# Shaping an antibody against an enterococcal glycosyltransferase

The target is a glycosyltransferase from Enterococcus faecalis, possibly just one domain of it. The site spans helical residues, a neighboring strand and adjoining loops.

Target sequence: MLRNFSVIIICKNEERVIKRCIESIQKNLKKNDEIIVVDTGSTDNTIKIISSIENVKLFNYEWKDDFADARNFGISKAKKDWIFLLIPMR

Starting antibody Fv: VH: EVQLVESGGGLVQPGRSLRLSCTTSGFKSDNKIYSWFRQAPGKGLEWVGFIVKLDDGGTAEYAAFVKGRFTISRDDSRSIAYLQMTSLKPEDTAVYYCSRFLPFSPDIHYWGQGTLVTVSS VL: DILMTQTPLSLSVTPGQPASISCKSSQSLDYDDDLVLLYWYLQKPGQSPQLLIYEAEYLASGVPERFSGSGSGTDFTLKIRRVEAEDVGVYYCMQDLQQIETFGQGTKVEIK

In silico complex, binder last:
């Protein structure tokens, strides 16, 4: 039995890397998998870039100096069997 | 065929309010972002603000010169964005454009025809 | 905000002659090694802006090949190889690197 995945990406001000990060993930996912991006307050082009990518769910969540809080918010939006948590790397 | 059509402009007295509408059609994918720009008569183009659709709401950003006087909202069931303008000033006189600007593709850089707002006694 | 400066602000051209417009930004518009978020628009009299050139050098759909764009970093150029009567209007450069899009002041192109 195949399992469906939710990939959660927490980001802020990652305009330089976010596109290639998401596209790299999409390359390895199946149709019933989902990508959830939680933007914690970007002021650069991050949000617009994510909005240009198909099949990505985008949420805004106010950064409270607590990664676990933002992570738990992202997990609460996940609807698939398995959950992966990622942070964009330069 | 992608279209954005602005409406709701007109003559209004200083201090009053006006709501502009942007009706969209023909986009290939969900329209996640609407932007508002304006152009004062004989002047250049300037950004007013935008609204982004999120999966459980939306977020909007505004130019400093509208200082909490303008509010952008959207009704995705009707493919309409709104610009609610309050406390209007003569310097707000401009043609207002609805547009969609997304990076990396010309298919996502579209403008409406504009709607004129004149703020004058 | 990224300041966009165009020169000249006005240009009067004999039909069939070339025209060149410069745009300089206060910060690099390079997004990636090969990608530059610089755009050129033409606003013909009485019309809304129309995209001519995207990502500094690529022609938008339906734009005649007499138009070309070049540049990177902070210095950009729009060229019209042979100006035609239909090319009159105001040309704007625009950056889309930051959340706030900004435009140059515009270059008015007229036929003499």
């Amino acid at each position: 039995m195949l399992r469906n995945f939710s990939v959660i990406i927490i980001c802020k001000n990652e305009e330089r890397v976010i596109k290639r990060c998401i596209e790299s993930i999409q390359k390895n996912l199946k149709k019933n998998d989902e990508i959830i991006v939680v933007d914690t307050g970007s002021t650069d082009n991050t949000i617009k870039i994510i909005s240009s990518i198909e099949n990505v769910k985008l949420f805004n969540y106010e950064w409270k100096d607590d990664f676990a809080d933002a992570r738990n918010f992202g997990i609460s939006k996940a609807k698939k069997d398995w959950i992966f948590l990622l942070i964009p790397m330069r | 065929e992608v279209q954005l059509v602005e409406s709701g402009g007109g003559l209004v007295q200083p201090g009053r309010s006006l709501r502009l509408s942007c009706t969209t059609s023909g986009f290939k994918s969900d329209n996640k972002i609407y932007s508002w720009f304006r152009q004062a008569p004989g002047k250049g183009l300037e950004w007013v603000g935008f609204i982004v659709k999120l999966d459980d709401g939306g977020t909007a950003e505004y130019a400093a010169f509208v200082k909490g006087r303008f509010t952008i909202s959207r009704d995705d069931s009707r493919s309409i964005a709104y610009l609610q303008m309050t406390s209007l000033k003569p310097e707000d006189t401009a043609v207002y454009y609805c547009s969609r600007f997304l990076p990396f593709s010309p298919d996502i850089h579209y403008w409406g025809q504009g709607t004129l707002v004149t703020v004058s006694s | 905000d990224i300041l966009m400066t165009q020169t000249p602000l006005s240009l009067s051209v004999t039909p069939g002659q070339p025209a060149s417009i410069s745009c300089k930004s206060s910060q690099s518009l390079d997004y990636d090694d090969d990608l530059v978020l610089l755009y050129w628009y033409l606003q013909k009299p009485g019309q809304s802006p129309q995209l001519l050139i995207y990502e500094a050098e690529y022609l938008a759909s339906g734009v005649p090949e007499r138009f070309s764009g070049s540049g990177s970093g902070t210095d950009f150029t729009l060229k019209i190889r042979r100006v035609e009567a239909e090319d009159v209007g105001v040309y704007y450069c625009m950056q889309d690197l930051q959340q706030i899009e900004t435009f140059g002041q515009g270059t008015k192109v007229e036929i003499k």

Numbering is sequential along each chain. All structures are models, and computation, not experiment, decides whether a mutation strengthens, weakens or maintains binding.

## The heavy-chain and light-chain loops

The first design has leucine in place of heavy-chain Phe50, glycine in place of heavy-chain Pro103 and phenylalanine in place of light-chain Tyr31. The starting antibody cannot be placed reliably on the target, so the old contacts are unknown. This design is a poorer predicted binder. It cannot be placed either, leaving the cause open.

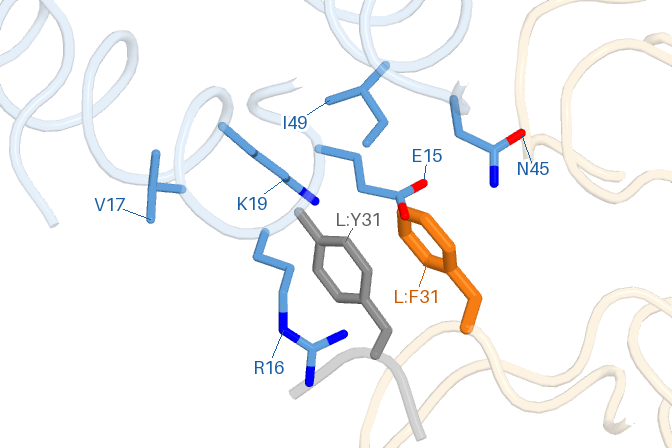
Phenylalanine in place of light-chain Tyr31 near target Glu15, Arg16 and Ile49, with the old side chain gray, the new one orange and target residues blue. Each close-up shows one of several predicted models, with close polar atoms joined by dashes; only those that persist from model to model count as bonds in the text.

Again from the start come tyrosines in place of heavy-chain Pro103 and light-chain Leu97, and leucine in place of light-chain Gln99. The result is a poorer predicted binder, with no dependable pose to explain why.

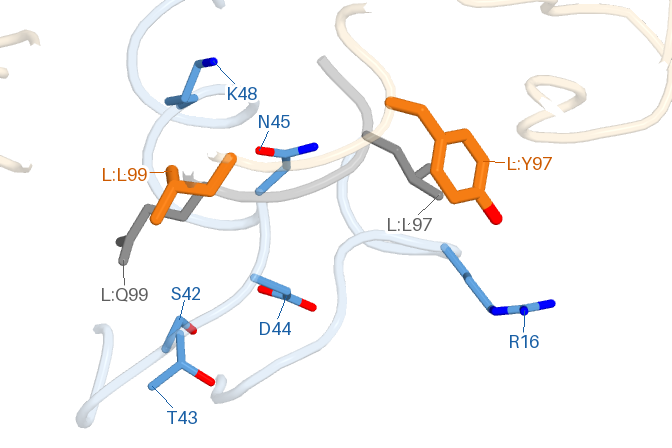
Leucine in place of light-chain Gln99 and tyrosine in place of light-chain Leu97, near target Asp44, Asn45 and Lys48.

Arginine in place of heavy-chain Asp55 reverses a charge in CDR-H2. This gives a poorer predicted binder than the start, and its position on the target remains uncertain.

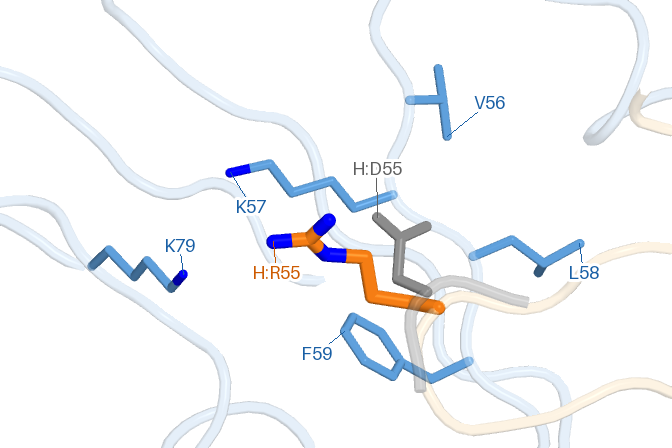
Arginine in place of heavy-chain Asp55, near target Lys57, Leu58 and Phe59.

The next design has tyrosine in place of heavy-chain Ser29, isoleucine in place of heavy-chain Val52 and threonine in place of light-chain Leu35. It is a far better predicted binder and becomes the best design so far, carrying all three mutations forward. A pose now emerges, with heavy-chain Ile52 against target Ile47 and Lys48, while the other two new residues make no consistent contact. Isoleucine's extra carbon may improve the hydrophobic fit, but no mutation here is tested alone.

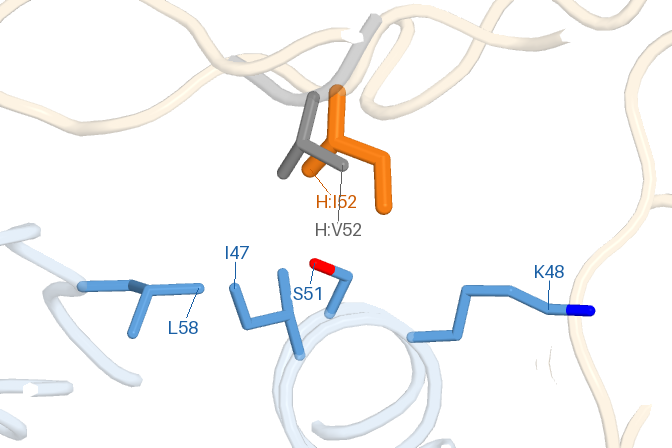
Isoleucine in place of heavy-chain Val52, near target Ile47, Lys48 and Leu58.

## The target strand and its surroundings

Heavy-chain Leu54 rests on target Leu58 and Asn60, the backbone of light-chain Leu97 hydrogen-bonds to target Asn45, and light-chain Asp32 has no steady partner. With threonine in place of Leu54 and of Asp32, and tyrosine in place of Leu97, the antibody is a far poorer predicted binder. The pose becomes unreliable. Reduced hydrophobic cover on the strand is one possible cause.

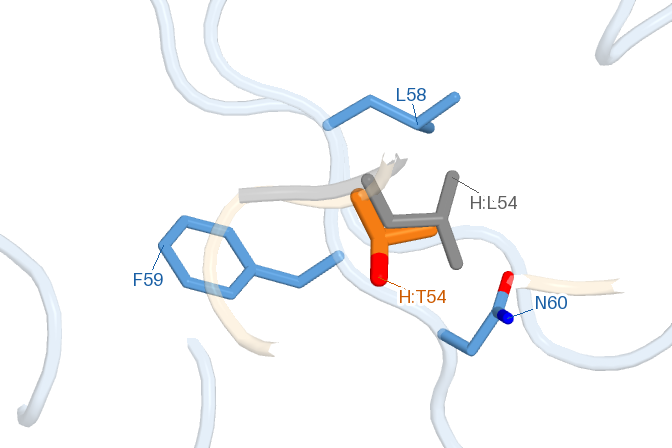
Threonine in place of heavy-chain Leu54, near target Leu58, Phe59 and Asn60.

Another design takes glutamate in place of heavy-chain Asp55, threonine in place of light-chain Asp32 and phenylalanine in place of light-chain Thr35. Only Asp55 has steady contacts: it lies against target Lys57 and Phe59, and both its backbone and its side chain hydrogen-bond to the target Leu58 backbone. A much poorer predicted binder results. With no trustworthy pose, the three effects cannot be separated.

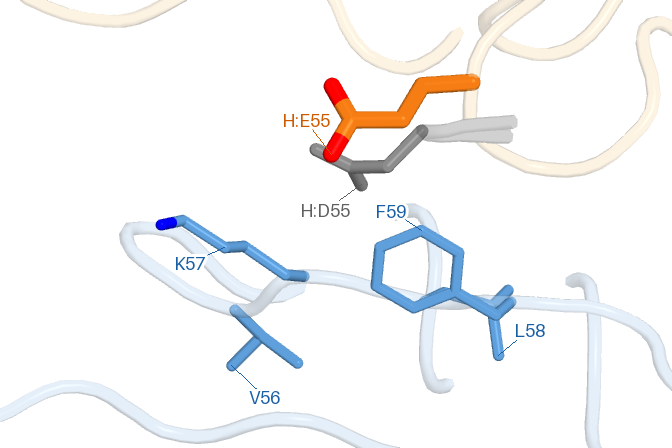
Glutamate in place of heavy-chain Asp55, beside target Lys57, Leu58 and Phe59.

Next, tyrosines go in place of heavy-chain Leu54 and Pro103, and methionine in place of light-chain Asp96. Leu54 covers the strand, Pro103 sits on target Lys48 and Ile49, and Asp96 makes a salt bridge to Lys48 and a backbone hydrogen bond to target Asn45. This is a far poorer predicted binder. The tyrosines reach further, Tyr54 to target Ile47 and Phe59 and Tyr103 to target Ser52. However, methionine cannot keep the salt bridge, and heavy-chain Leu102 leaves target Lys48 and Ser51. Extra contacts need not mean a better fit.

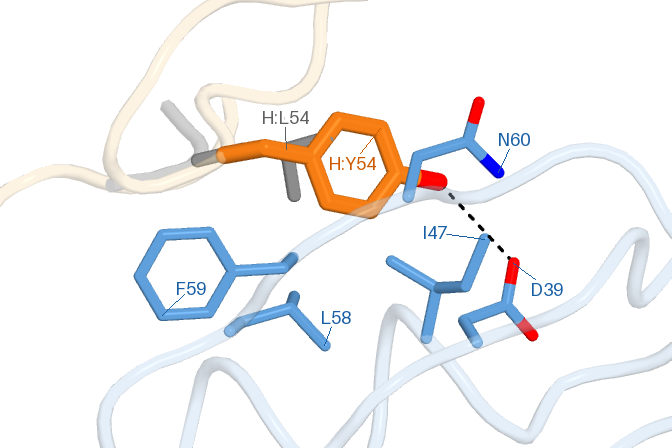
Tyrosine in place of heavy-chain Leu54, near target Ile47, Leu58, Phe59 and Asn60.

Now phenylalanine alone goes in place of light-chain Thr35, which has no lasting contact. The design is a poorer predicted binder than the best so far. The ring reaches target Lys19, and heavy-chain Ile33 meets target Lys48, so the contacts do not explain the decline.

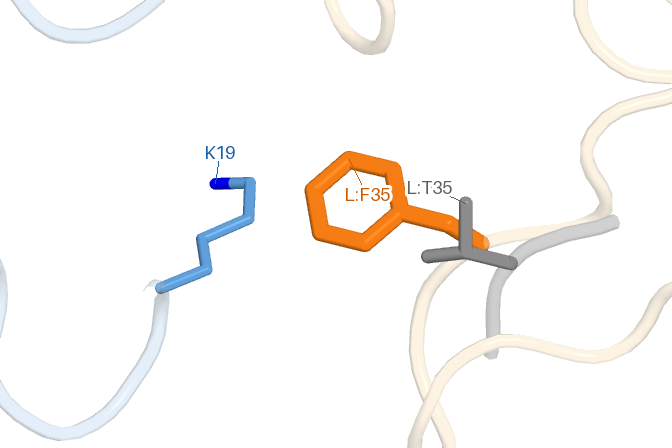
Phenylalanine in place of light-chain Thr35, with target Lys19.

What about glutamate alone in place of heavy-chain Asp55, the residue bonded to the target Leu58 backbone? That makes a far poorer predicted binder. Glutamate only grazes target Leu58 and Phe59, and both hydrogen bonds disappear, as does the salt bridge from heavy-chain Asp56 to target Lys77. Since the charge is unchanged, length is the likely problem: one extra methylene may keep the loop from lying close to the strand.

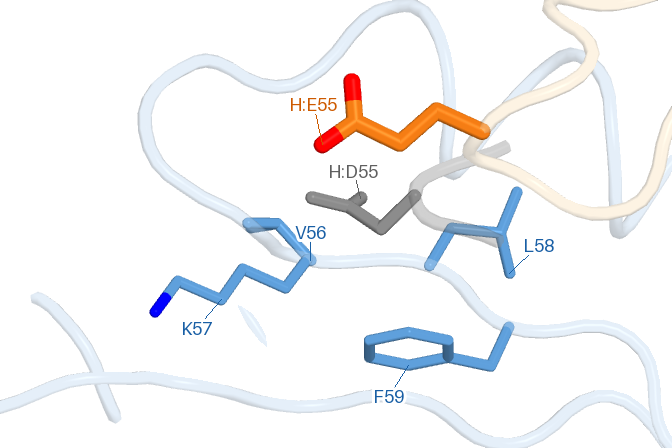
Glutamate in place of heavy-chain Asp55, with target Val56 through Phe59.

## The target helices and the flanking contacts

Heavy-chain Leu102 touches target Lys48, Ser51 and Ser52, and heavy-chain Phe104 leans on target Lys19 and Ile49. Threonine in place of Leu102 and valine in place of Phe104 come with phenylalanine in place of heavy-chain Leu54 on the strand. The combination is a much poorer predicted binder and has no settled pose. Smaller CDR-H3 side chains may leave gaps, though the new ring could also interfere.

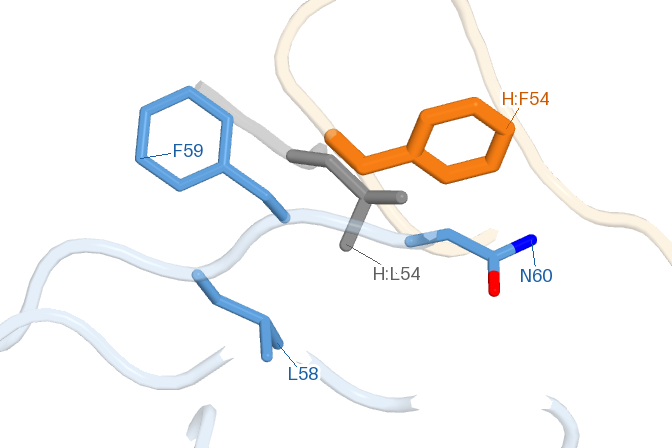
Phenylalanine in place of heavy-chain Leu54, laid onto the earlier design's pose near target Leu58, Phe59 and Asn60.

The following design has serine in place of heavy-chain Leu54, asparagine in place of heavy-chain Asp56 and phenylalanine in place of light-chain Tyr31. Leu54 covers target Leu58 and Asn60, Asp56 touches target Phe59 and pairs with Lys77, and Tyr31 contacts target Glu15 and Ile49, hydrogen-bonding to the Glu15 backbone. It proves a far poorer predicted binder. Ser54 and Asn56 both hydrogen-bond to target Asn60, but the Lys77 pairing is gone, and Phe31, lacking a hydroxyl, loses Glu15. Losing that anchor or leucine's bulk may outweigh the new bonds.

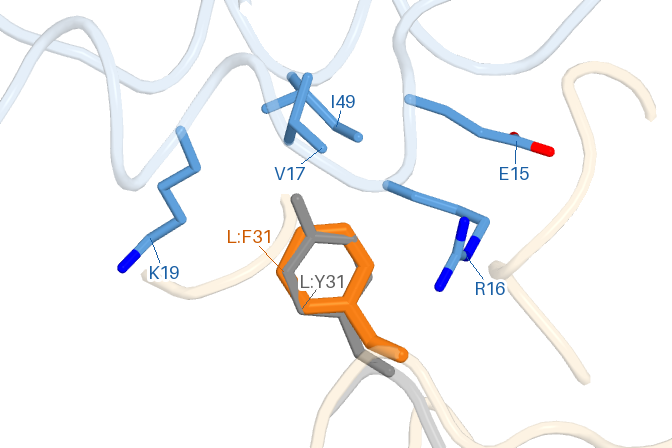
Phenylalanine in place of light-chain Tyr31, near target Glu15, Lys19 and Ile49.

Tyrosine in place of heavy-chain Pro103, which nestles against target Lys48 and Ile49, is now tested alone. The antibody becomes a far poorer predicted binder and can no longer be placed with confidence. Proline is compact and restricts its backbone, so it may hold CDR-H3 in a shape that suits the helix.

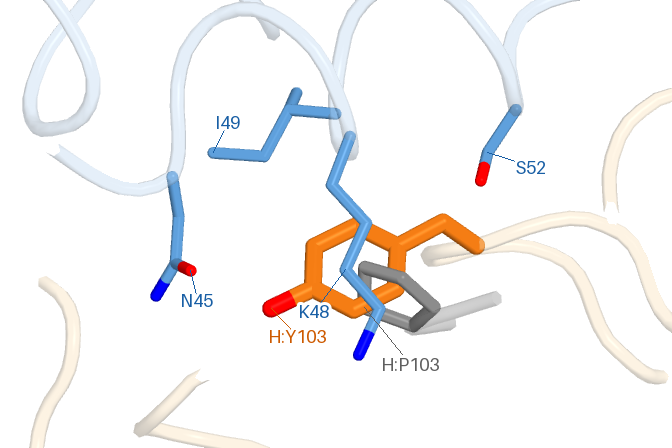
Tyrosine in place of heavy-chain Pro103, near target Lys48, Ile49 and Ser52.

Three heavy-chain mutations follow: asparagine in place of Asp56, the partner of target Lys77, and isoleucine in place of Leu102 and tryptophan in place of Pro103, both against target Lys48. Together they give a much poorer predicted binder. Asn56 bonds to target Asn60 and Trp103 adds target Asn45 and Ser52, but Ile102 retains only Ser52. Light-chain Asp96 and Gln99 lose their backbone bonds to target Asn45 and Lys48, respectively. The altered CDR-H3 may be displacing the neighboring light-chain loop.

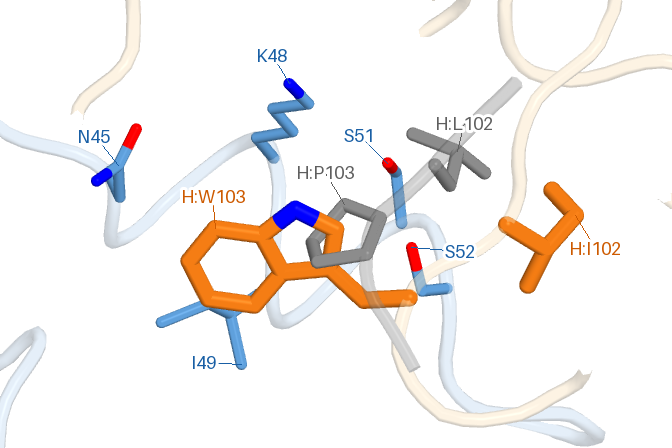
Tryptophan in place of heavy-chain Pro103 and isoleucine in place of heavy-chain Leu102, near target Asn45, Lys48 and Ser52.

Asparagine alone in place of heavy-chain Asp56 changes the residue that touches target Phe59 and forms a salt bridge with Lys77. This is a better predicted binder, and it becomes the best design so far. Asn56 keeps Phe59 and trades the salt bridge for hydrogen bonds to the backbone and side chain of target Asn60. An amide can donate as well as accept hydrogen bonds, which probably suits this strand. The two earlier designs containing Asn56 likely suffer from their other mutations.

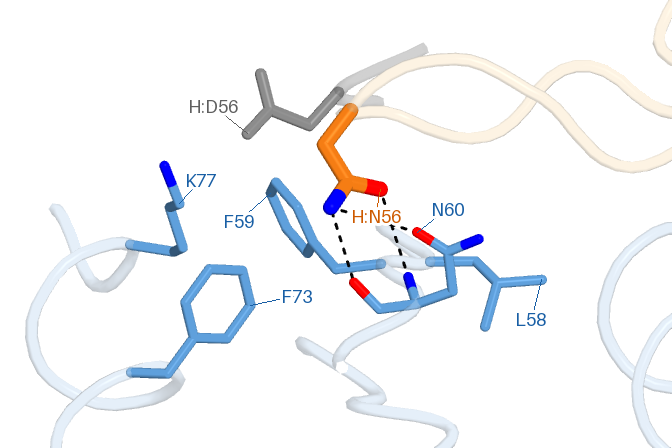
Asparagine in place of heavy-chain Asp56, near target Phe59, Asn60 and Lys77.

## The light-chain loops and CDR-H2

With Asn56 retained, the light chain receives isoleucine in place of Tyr31, phenylalanine in place of Thr35 and tryptophan in place of Glu101. Tyr31 now touches target Glu15, Arg16, Lys19 and Ile49, Thr35 has no steady contact, and Glu101 forms a salt bridge with target Lys48. The outcome is a far poorer predicted binder without a reliable pose. Removing the tyrosine or the negative charge could each contribute, and Phe35 has already proved unfavorable alone.

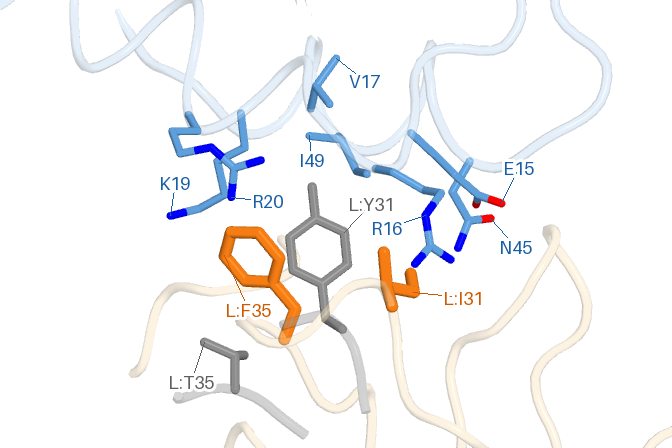
Isoleucine in place of light-chain Tyr31 and phenylalanine in place of light-chain Thr35, near target Glu15, Arg16, Lys19 and Ile49.

Histidine in place of heavy-chain Tyr29 and threonine in place of heavy-chain Ile52 are combined with isoleucine in place of light-chain Leu97. Tyr29 brushes target Glu54, Ile52 presses on target Ile47 and Lys48, and the Leu97 backbone bonds to target Asn45. This design is a far poorer predicted binder, and its pose is uncertain. Polar threonine may fit the hydrophobic contact badly, although its effect is not isolated.

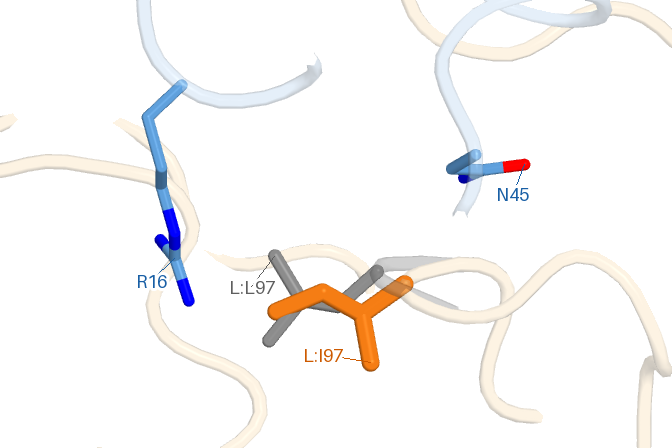
Isoleucine in place of light-chain Leu97, near target Arg16 and Asn45.

## The whole interface

The best design overall carries heavy-chain Tyr29, Ile52 and Asn56, plus light-chain Thr35. It is a far better predicted binder than the start, and its interface is modelled with moderate confidence.

Final sequences: VH: EVQLVESGGGLVQPGRSLRLSCTTSGFKYDNKIYSWFRQAPGKGLEWVGFIIKLDNGGTAEYAAFVKGRFTISRDDSRSIAYLQMTSLKPEDTAVYYCSRFLPFSPDIHYWGQGTLVTVSS VL: DILMTQTPLSLSVTPGQPASISCKSSQSLDYDDDTVLLYWYLQKPGQSPQLLIYEAEYLASGVPERFSGSGSGTDFTLKIRRVEAEDVGVYYCMQDLQQIETFGQGTKVEIK

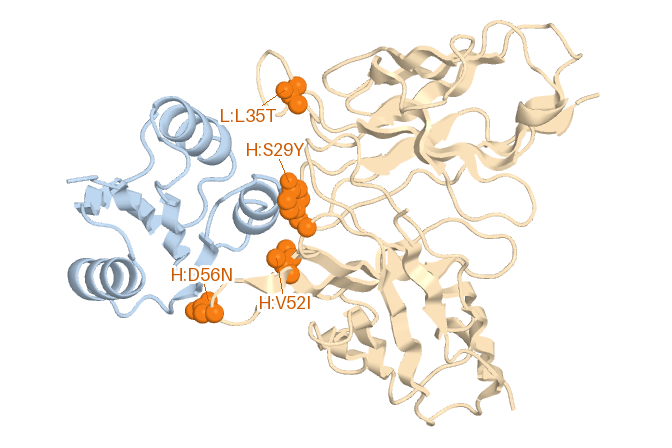
The final complex, with the target pale blue, the binder pale orange and side chains that differ from the start as orange spheres.

Along the target strand from Lys57 to Asn60, the predictions favor short polar residues able to reach the backbone: aspartate at heavy-chain 55 and asparagine at heavy-chain 56. Against the target's Ile47 to Ser52 stretch, they favor proline at heavy-chain 103. Single mutations support all three choices.

With evidence only from combined mutations, they also favor hydrophobic heavy-chain Ile52, Leu54, Leu102 and Phe104, acidic light-chain Asp96 and Glu101 around target Lys48, and light-chain Tyr31 against the target's Glu15 loop.

The predictions argue against lengthening heavy-chain Asp55, or putting large aromatic rings at heavy-chain 103 or light-chain 35, even where those rings add contacts.